The target was a PemK family transcriptional regulator.

Target sequence: MKRGEIRWYIFRSPDKRRPVLILTRNEVIDHLNEIIVVPVTRTIRAITTEVVLTSDDGMPVTCALNFDHVSLAQRDRIRQTLCSLPESRWPEVRRALLVACGFVDQETR

Starting antibody Fv, with VH and VL each numbered sequentially: VH: QVQLVQSGAEVKKPGASVKVSCKASGYTFTDYDIHWVRQAPGQGLEWMGYIDPKKGKAKYNEKFRGKATMTSDTSASTAYMELSSLRSDDTAVYYCARDDLMKNALDYWGQGTTVTVSS VL: DIVMTQSPSTLSASVGDRVTITCKASQDFKGFYAWYQQKPGKAPKLLISDGTKLQSGVPSRFSGSGSGTEFTLTISSLQPDDFATYFCQQIDWDIITFGQGTKLEIK

A model of the two together, with the target as the first chain:
């Protein structure tokens, strides 16, 4: 398991099966039972706290990372890798996370 | 021991409705979704949707939206599926099945309920 | 939407044969796959979950394998009790798709 992988995750109801982006830093990830993740949604709101993913990113359908729902994932509920986030997408991820956490004001659009 | 016991066979006329029950036992009912699957005579399995008994919310295969209504009664550990405006091509066996999220599969099935729609 | 295509539609075999049933998905979600056995007049029975995990009480002659869009069910030495219809299944998020079925008949 590495930071930047997008993996299937088994949420409890109601979210159930849903991909997540692994955010926990690689230096500690192998030692933790709870992992910082960002869930993927198929309901795209096109807001600054979402990062839209497509087949160019390795996703089978157009979807979005939802940074308003950053959470802790249980290691034993993290399943197989769908893809890894391309290096070019990390600036968008960083910005969406900072906006969602209130460290940066969202741009007007 | 996990069991799903369905209501008995139904014979209906076109235009009627039918409500099939699925009584669960041997596990905590609200911990698992109940899916409904139909099988027309001589045909394969067709997923219809599910009820989440903890939230009381259903999700439907688009094909069955407006035809099927899925509900649950947590005090009775029972899931229900109602079919409205029955037609002859609704003749099928209807199964309930438990979705075990950790297995990612339907691990226990009811015995099936035959619904026959004829004039 | 995912389409699951099983092959063959019908398979004739003898007791003791090794048989393979293939299921092909129209897209690769890297999702979750399962196999079911159904005998006439009975509900389906889960054989294999997550593509390869044999369910409790299922004989070890059953095995699942595959990756990407192609998955197989193998029966290493066919027994009389194994003549049935077999279905593959994929789960995409919370949507279930079944293959059309493979009828395994006695030769």
């Amino acid at each position: 398991m590495k930071r930047g992988e997008i993996r299937w995750y088994i949420f409890r109801s109601p979210d159930k099966r849903r991909p997540v982006l692994i955010l926990t830093r690689n230096e500690v990830i192998d030692h933790l039972n709870e992992i910082i993740v960002v869930p993927v949604t198929r309901t795209i709101r096109a807001i600054t706290t979402e990062v839209v993913l497509t087949s160019d990113d390795g996703m089978p359908v157009t979807c979005a990372l939802n940074f308003d729902h950053v959470s802790l994932a249980q290691r034993d509920r993290i399943r197989q890798t769908l893809c890894s986030l391309p290096e070019s997408r990390w600036p968008e991820v960083r910005r969406a996370l900072l906006v969602a956490c209130g460290f940066v004001d969202q741009e007007t659009r | 021991q996990v069991q799903l016991v369905q209501s008995g066979a139904e014979v209906k006329k076109p235009g009627a409705s039918v409500k099939v029950s699925c009584k669960a036992s041997g596990y905590t009912f609200t911990d698992y979704d109940i899916h409904w699957v139909r099988q027309a005579p001589g045909q394969g399995l067709e997923w219809m949707g599910y009820i989440d008994p903890k939230k009381g919310k259903a999700k439907y295969n688009e094909k069955f939206r407006g035809k099927a209504t899925m509900t649950s009664d947590t005090s009775a550990s029972t899931a229900y599926m109602e079919l409205s405006s029955l037609r002859s091509d609704d003749t099928a066996v209807y199964y309930c099945a438990r979705d075990d999220l950790m297995k990612n599969a339907l691990d226990y099935w009811g015995q099936g309920t035959t619904v026959t729609v004829s004039s | 939407d995912i389409v699951m295509t099983q092959s063959p539609s019908t398979l004739s075999a003898s007791v003791g044969d090794r048989v393979t049933i293939t299921c092909k998905a129209s897209q690769d979600f890297k999702g979750f796959y399962a196999w079911y056995q159904q005998k006439p007049g009975k509900a389906p029975k889960l054989l294999i979950s997550d593509g390869t995990k044999l369910q409790s009480g299922v004989p070890s002659r059953f095995s699942g394998s595959g990756s990407g869009t192609e998955f197989t069910l193998t029966i290493s030495s066919l027994q009389p009790d194994d003549f049935a219809t077999y279905f593959c299944q994929q789960i995409d998020w919370d949507i279930i798709t079944f293959g059309q079925g493979t009828k395994l008949e006695i030769k």

All structures and binding outcomes here are predictions, with no experimental measurements behind them.

The first mutant combined VH Leu101 to Lys, VL Phe29 to Leu and VL Trp93 to Phe, and its predicted binding fell short of the parent, the starting Fv. In CDR-H3, Leu101 had rested against the target's Lys16 and Arg17. The lysine lost Lys16 and put a positive charge beside Arg17, a plausible source of repulsion. The smaller VL side chains also covered less of the target, Leu29 giving up Val61 and Phe93 giving up Val40 and Thr41, so no edit could be singled out.

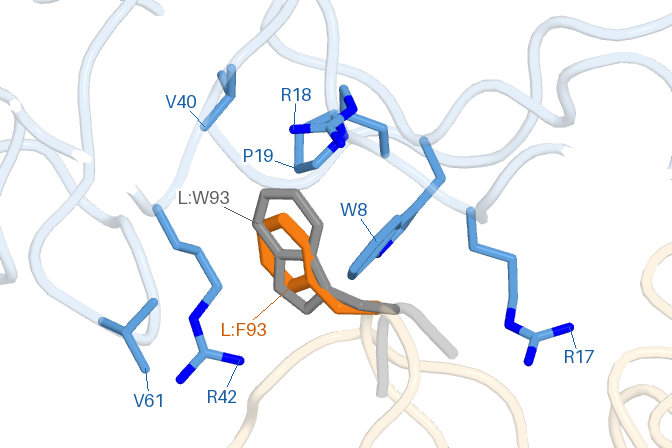
VL Trp93 to Phe, with the old side chain gray, the new one orange and target residues, including Trp8, Pro19 and Arg42, blue. These views use one predicted model apiece and draw its polar contacts as dashes; some don't hold up in repeat predictions, and the text doesn't count them.

Changing VL Phe29 to Met made no real difference to predicted binding, and the parent was kept. Methionine lay against the target's Pro60 and Val61 just as phenylalanine had, suggesting that this CDR-L1 position did not need an aromatic ring.

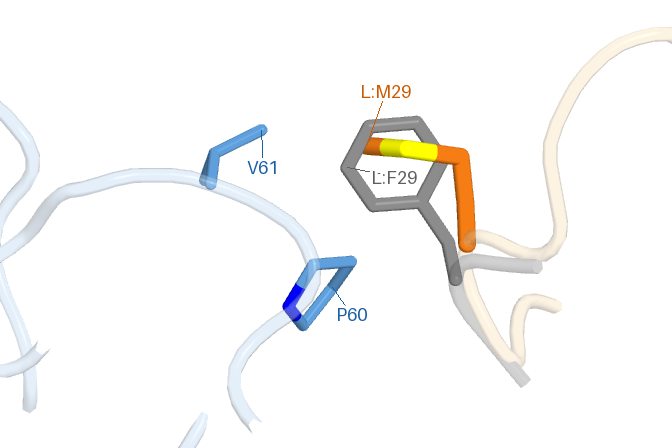
VL Phe29 to Met beside the target's Pro60 and Val61.

With VH Tyr50 to Trp, the binder was predicted to hold the target less tightly. Either ring at this CDR-H2 position leaned on the target's Lys16, so the contacts did not explain the decline.

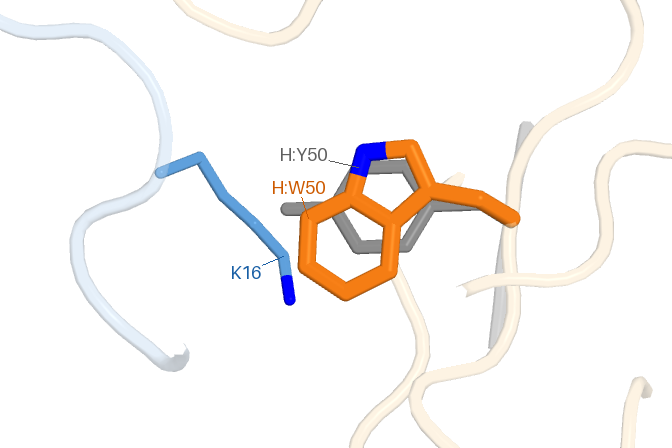
VH Tyr50 to Trp next to the target's Lys16.

The VL Lys30 to Leu mutant performed worse than the parent in modelled binding. This CDR-L1 lysine had made backbone hydrogen bonds with the target's Trp8 and Gln80. Leucine traded them for a broad nonpolar contact that included the target's Trp8, Pro19 and Met59 through Val61. Elsewhere, VH Lys55 and Met102 lost touch with the target's Pro14 and Arg77, hinting that reaching the greasy patch had shifted the whole binder.

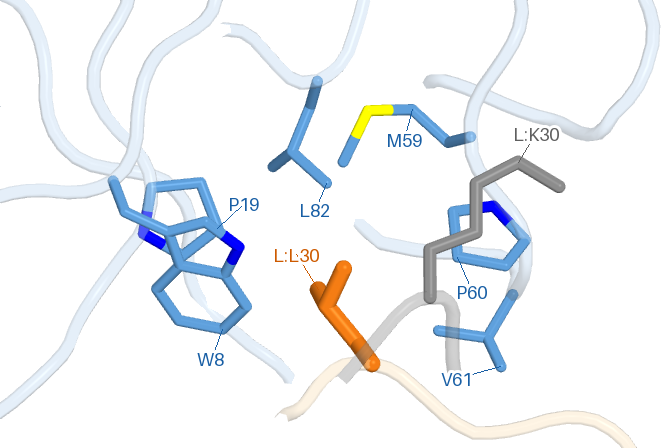
VL Lys30 to Leu near the target's Trp8, Pro60 and Leu82, with the old binder overlaid on the new pose.

A mutant carrying VH Asp99 to Gly, VL Phe32 to Tyr and VL Ile91 to Val underperformed the parent in predicted binding. It could not be placed reliably on the target. All three original residues had met the target's Arg17, VH Asp99 through a salt bridge that glycine cannot make. Disturbing that cluster was a likely cause.

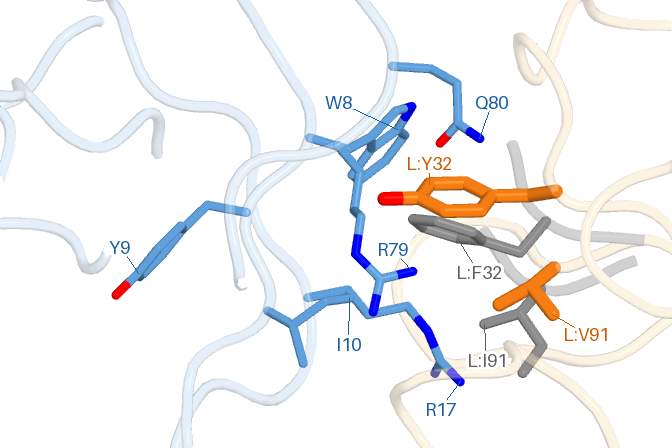
VL Phe32 to Tyr and Ile91 to Val, with target residues including Trp8, Ile10 and Arg17.

Together, VH Lys55 to Asn, VH Lys57 to Glu and VL Phe29 to Leu improved predicted binding, and this mutant became the parent. The contacts offered little explanation. VH Asn55 only grazed the target's Pro14, where lysine had rested, and VH position 57 had no stable contact before or after. VL Leu29 kept the target's Pro60 but lost Val61. Making CDR-H2 less positive may have suited a site rich in lysine and arginine.

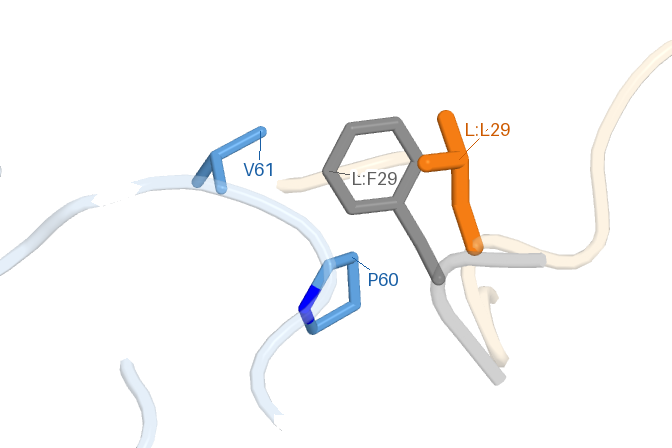
VL Phe29 to Leu beside the target's Pro60 and Val61.

With VH Lys54 to Ser, VL Trp93 to Tyr and VL Asp94 to Trp, the binder was expected to bind far less tightly than its new parent. No dependable model of the complex emerged. VH Lys54 had only brushed the target's Ser13, so the CDR-L3 edits seemed likelier causes: VL Trp93 had spread across the target's Trp8, Arg18, Pro19, Val40 and Arg42, and VL Asp94 had formed a salt bridge with that same Arg42.

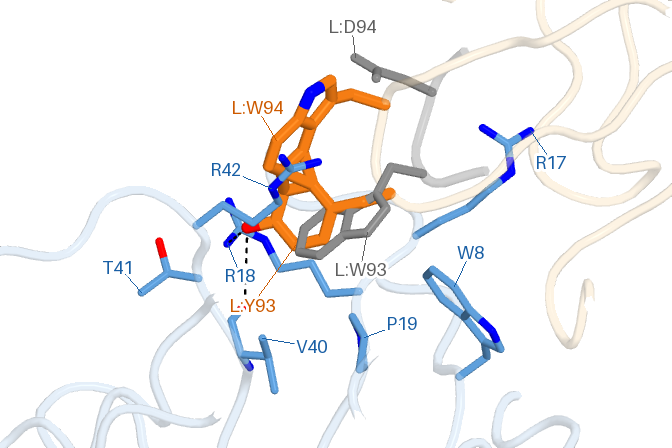
VL Trp93 to Tyr and Asp94 to Trp, with target residues including Trp8, Pro19 and Arg42.

The mutant with VH Asn55 to Lys, VL Asp92 to Phe and VL Trp93 to Phe performed better than the parent in computed binding and replaced it. The restored VH lysine settled back against the target's Pro14. In CDR-L3, Asp92 had scarcely reached the target's Trp8, whereas Phe92 covered it along with Pro60 and Val61. VL Phe93 still held the target's Trp8, Pro19 and Arg42. Neighboring rings plausibly suited this largely nonpolar patch, though the edits were not tested separately.

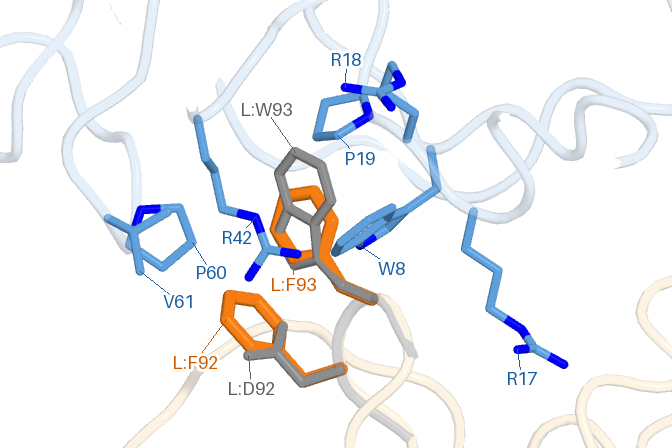
VL Asp92 to Phe and Trp93 to Phe, with target residues including Trp8, Pro19, Pro60 and Val61.

Combining VH Asp33 to Trp, VH Asp100 to Phe and VL Gly31 to Gln left predicted binding far below the parent's. VH Asp33 had paired with the target's Lys16, VH Asp100 had skimmed its Arg17, and VL Gly31 had made a backbone hydrogen bond with its Gln80. Lost negative charge and added bulk could both have hurt, but the mutant's placement was too uncertain to tell.

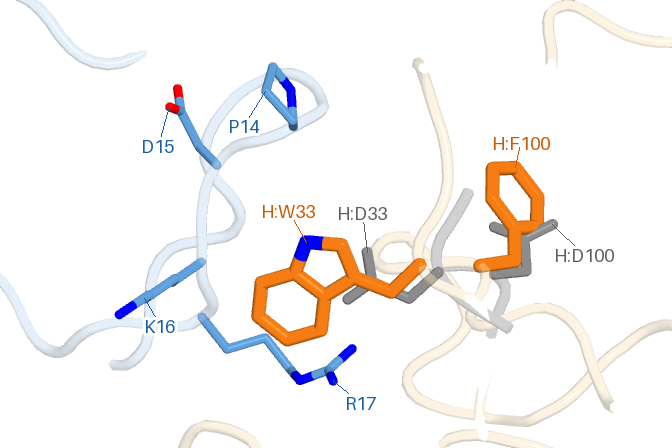
VH Asp33 to Trp and Asp100 to Phe near the target's Pro14 through Arg17.

The single edit VL Tyr33 to Arg made the binder bind better in the predictions, and it was carried forward. Neither side chain at this CDR-L1 position touched the target consistently. The adjacent VL Phe32 gained a contact with the target's Ile10, so the benefit may have been indirect, through the way the loop presented that ring.

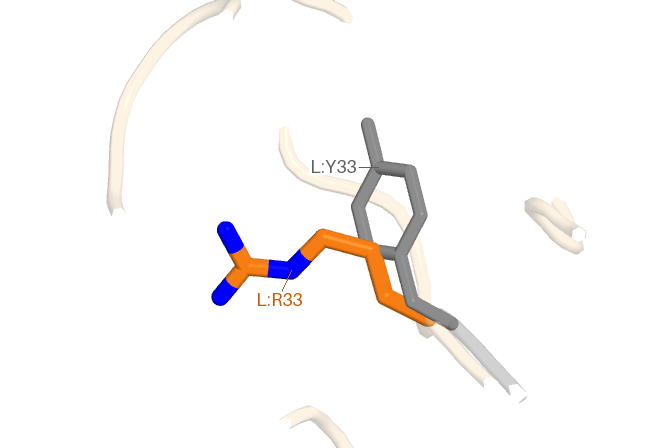
VL Tyr33 to Arg, with no target residue close enough to be drawn.

With VH Asp52 to Trp, VH Lys54 to Thr and VH Asp99 to Tyr, the binder was predicted to bind far less tightly. The model found no convincing way to seat it. In the parent, VH Asp52 and Asp99 had formed salt bridges with the target's Lys16 and Arg17, respectively. Large neutral rings cannot replace those charge pairs, which probably mattered more than the faint contact between VH Lys54 and the target's Ser13.

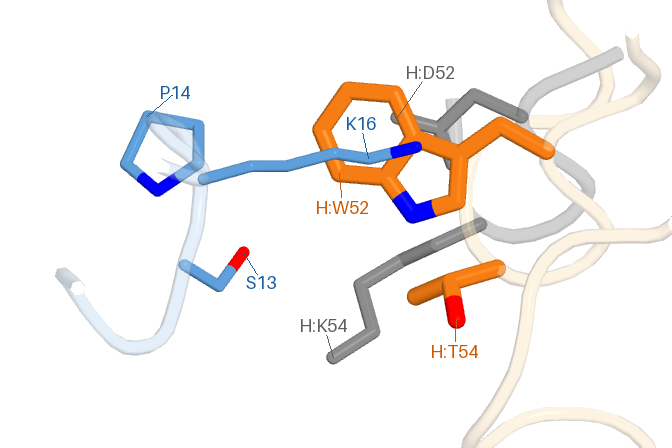
VH Asp52 to Trp and Lys54 to Thr near the target's Ser13, Pro14 and Lys16.

The mutant bearing VH Asp99 to Ser, VH Asn104 to Leu and VL Phe32 to Tyr fared far worse than the parent in modelled binding. Its position on the target was also unresolved. The VH edits removed the groups that gave the target's Arg17 a salt bridge and a hydrogen bond. The VL edit added a hydroxyl to a ring already surrounded by the target's Trp8, Ile10, Arg17, Arg79 and Gln80. Either change could have contributed.

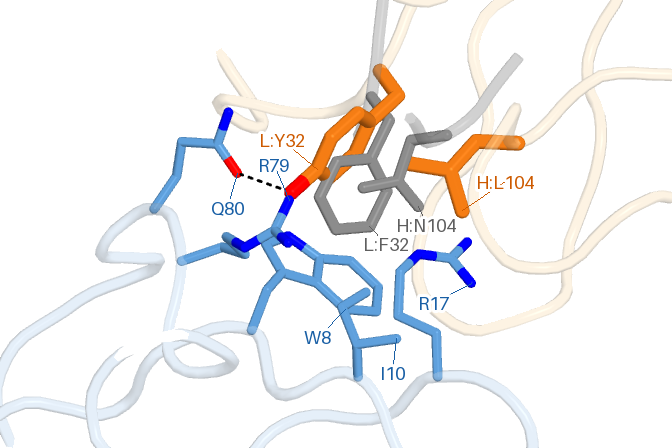
VL Phe32 to Tyr and VH Asn104 to Leu, with target residues including Trp8, Arg17 and Arg79.

A mutant with VH Leu101 to Tyr, VH Met102 to Glu and VL Ile91 to Gln trailed the parent by a wide margin in predicted binding. Yet it made new contacts: VH Tyr101 reached the target's Pro14, while VH Glu102 hydrogen bonded to its Ser13 and formed a salt bridge with its Arg77. On the VL side, Gln91 drew back from the target's Arg17, and Phe32 and Phe92 lost the target's Gln80 and Val61. The VH gains may have come at the expense of more valuable VL packing.

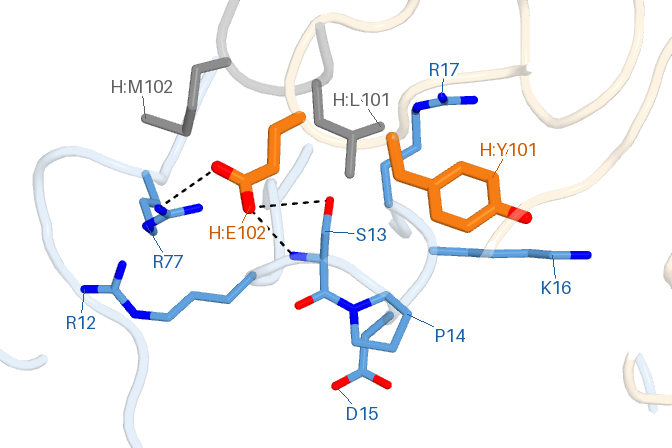
VH Leu101 to Tyr and Met102 to Glu, with target residues including Ser13, Arg17 and Arg77.

Introducing VH Asp99 to Glu, VL Leu29 to Tyr and VL Phe93 to Trp worsened predicted binding. The longer VH Glu99 reached both Lys16 and Arg17 of the target, but VH Asp52 lost its own bridge to Lys16, suggesting that length mattered as well as charge. VL Tyr29 made only glancing contact, and VL Trp93 added the target's Arg18 and a backbone hydrogen bond with Arg17 without rescuing the mutant.

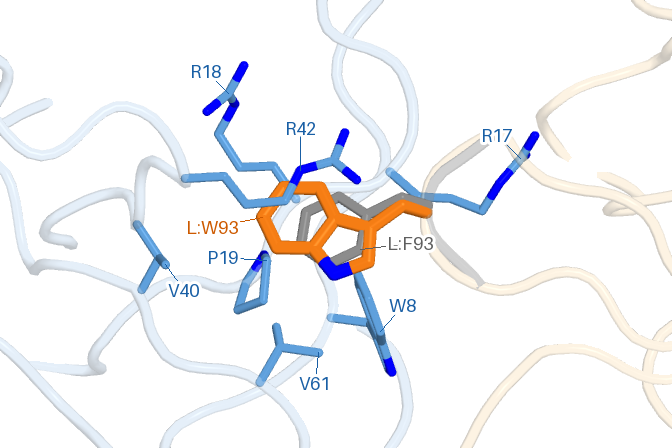
VL Phe93 to Trp, with target residues including Trp8, Arg17, Arg18 and Arg42.

With VL Phe93 to Leu alone, the binder was expected to bind far less tightly. Leucine kept the target's Trp8 and picked up Val61, but let go of Pro19 and Arg42. Being hydrophobic was apparently not enough here. A flat aromatic ring, which can lie against both proline and arginine, seemed the better match.

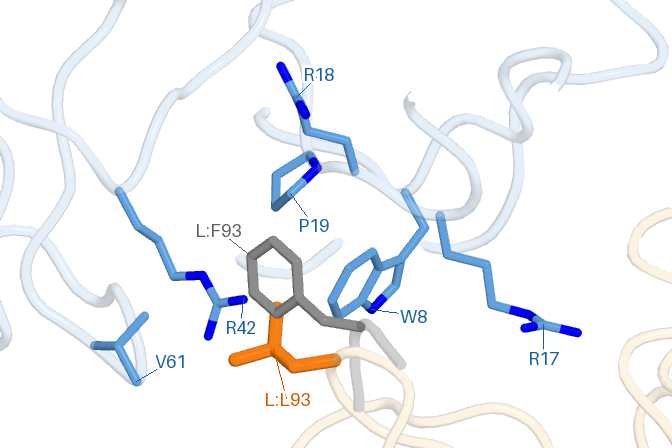
VL Phe93 to Leu, with target residues including Trp8, Pro19, Arg42 and Val61.

The mutant combining VH Asp33 to Thr, VL Asp50 to Gln and VL Phe93 to Asp performed far worse than the parent in computed binding. VH Thr33 lost the salt bridge to the target's Lys16, and VL Gln50 in CDR-L2 reduced the bridge to its Arg79 to a hydrogen bond. VL Asp93 and Asp94 formed new bridges with the target's Arg42 and Arg17, which seemingly could not repay the lost charge pairs and ring packing.

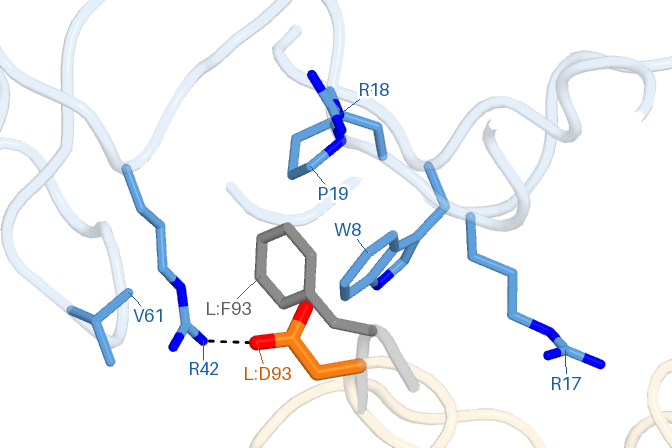
VL Phe93 to Asp, with target residues including Trp8, Arg17 and Arg42.

A mutant with VL Leu29 to Tyr, VL Phe92 to Asp and VL Phe93 to Trp greatly underperformed the parent in predicted binding. Asp92 kept the target's Trp8 but left its Pro60 and Val61 to VL Tyr29, while VL Trp93 spread over more of the target than phenylalanine had. Undoing the earlier CDR-L3 pair was a plausible cause, although the edit at position 29 could not be excluded.

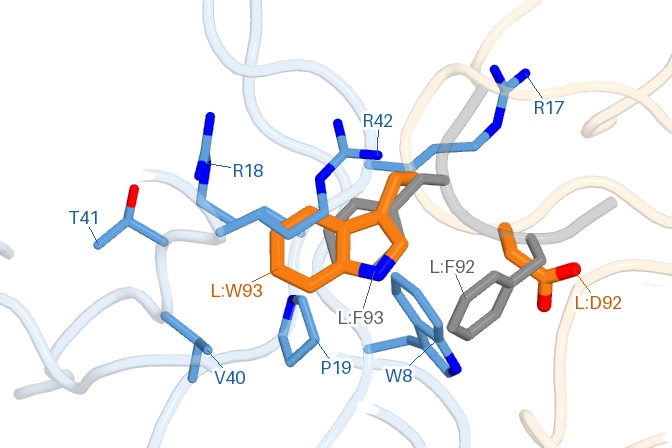
VL Phe92 to Asp and Phe93 to Trp, with target residues including Trp8, Pro19, Val40 and Arg42.

The best design overall was the parent established by VL Tyr33 to Arg, which also carried VH Lys57 to Glu, VL Phe29 to Leu, VL Asp92 to Phe and VL Trp93 to Phe. Its interface was confidently modelled, and its predicted binding was far better than that of the starting Fv.

Final sequence: VH: QVQLVQSGAEVKKPGASVKVSCKASGYTFTDYDIHWVRQAPGQGLEWMGYIDPKKGEAKYNEKFRGKATMTSDTSASTAYMELSSLRSDDTAVYYCARDDLMKNALDYWGQGTTVTVSS VL: DIVMTQSPSTLSASVGDRVTITCKASQDLKGFRAWYQQKPGKAPKLLISDGTKLQSGVPSRFSGSGSGTEFTLTISSLQPDDFATYFCQQIFFDIITFGQGTKLEIK

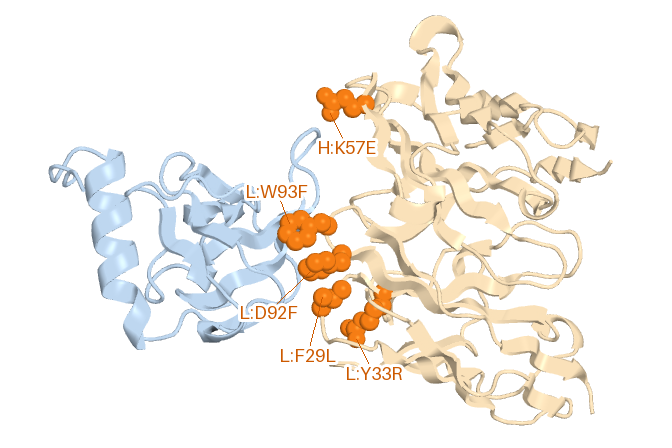
The whole final complex, with the target pale blue, the binder pale orange and side chains that differ from the start as orange spheres.

The predictions favored a binder that met this target's positive charges with short acidic side chains: VH Asp33 and Asp52 for the target's Lys16, VH Asp99 for its Arg17, and VL Asp50 for its Arg79. Around that Arg17, they favored keeping a hydrogen bond from VH Asn104 and nonpolar contact from VH Leu101 and VL Ile91. These positions were only edited in combinations, so their individual worth remained uncertain.

Around the target's Trp8, the predictions favored aromatic rings at VL positions 32, 92 and 93, all phenylalanine in the best design, with the most direct evidence at 93. VL Lys30 and Gly31 supplied backbone hydrogen bonds nearby. VL position 29 tolerated another hydrophobic side chain, and arginine was preferred to tyrosine at VL 33 despite making no steady contact.

The predictions argued against replacing the VL Phe93 ring or VL Lys30 with leucine, and against enlarging VH Tyr50 to tryptophan. They also disfavored combinations that removed the salt-bridging aspartates or put a lysine beside the target's Arg17. Extra contacts were a poor guide when they displaced the ones already in place.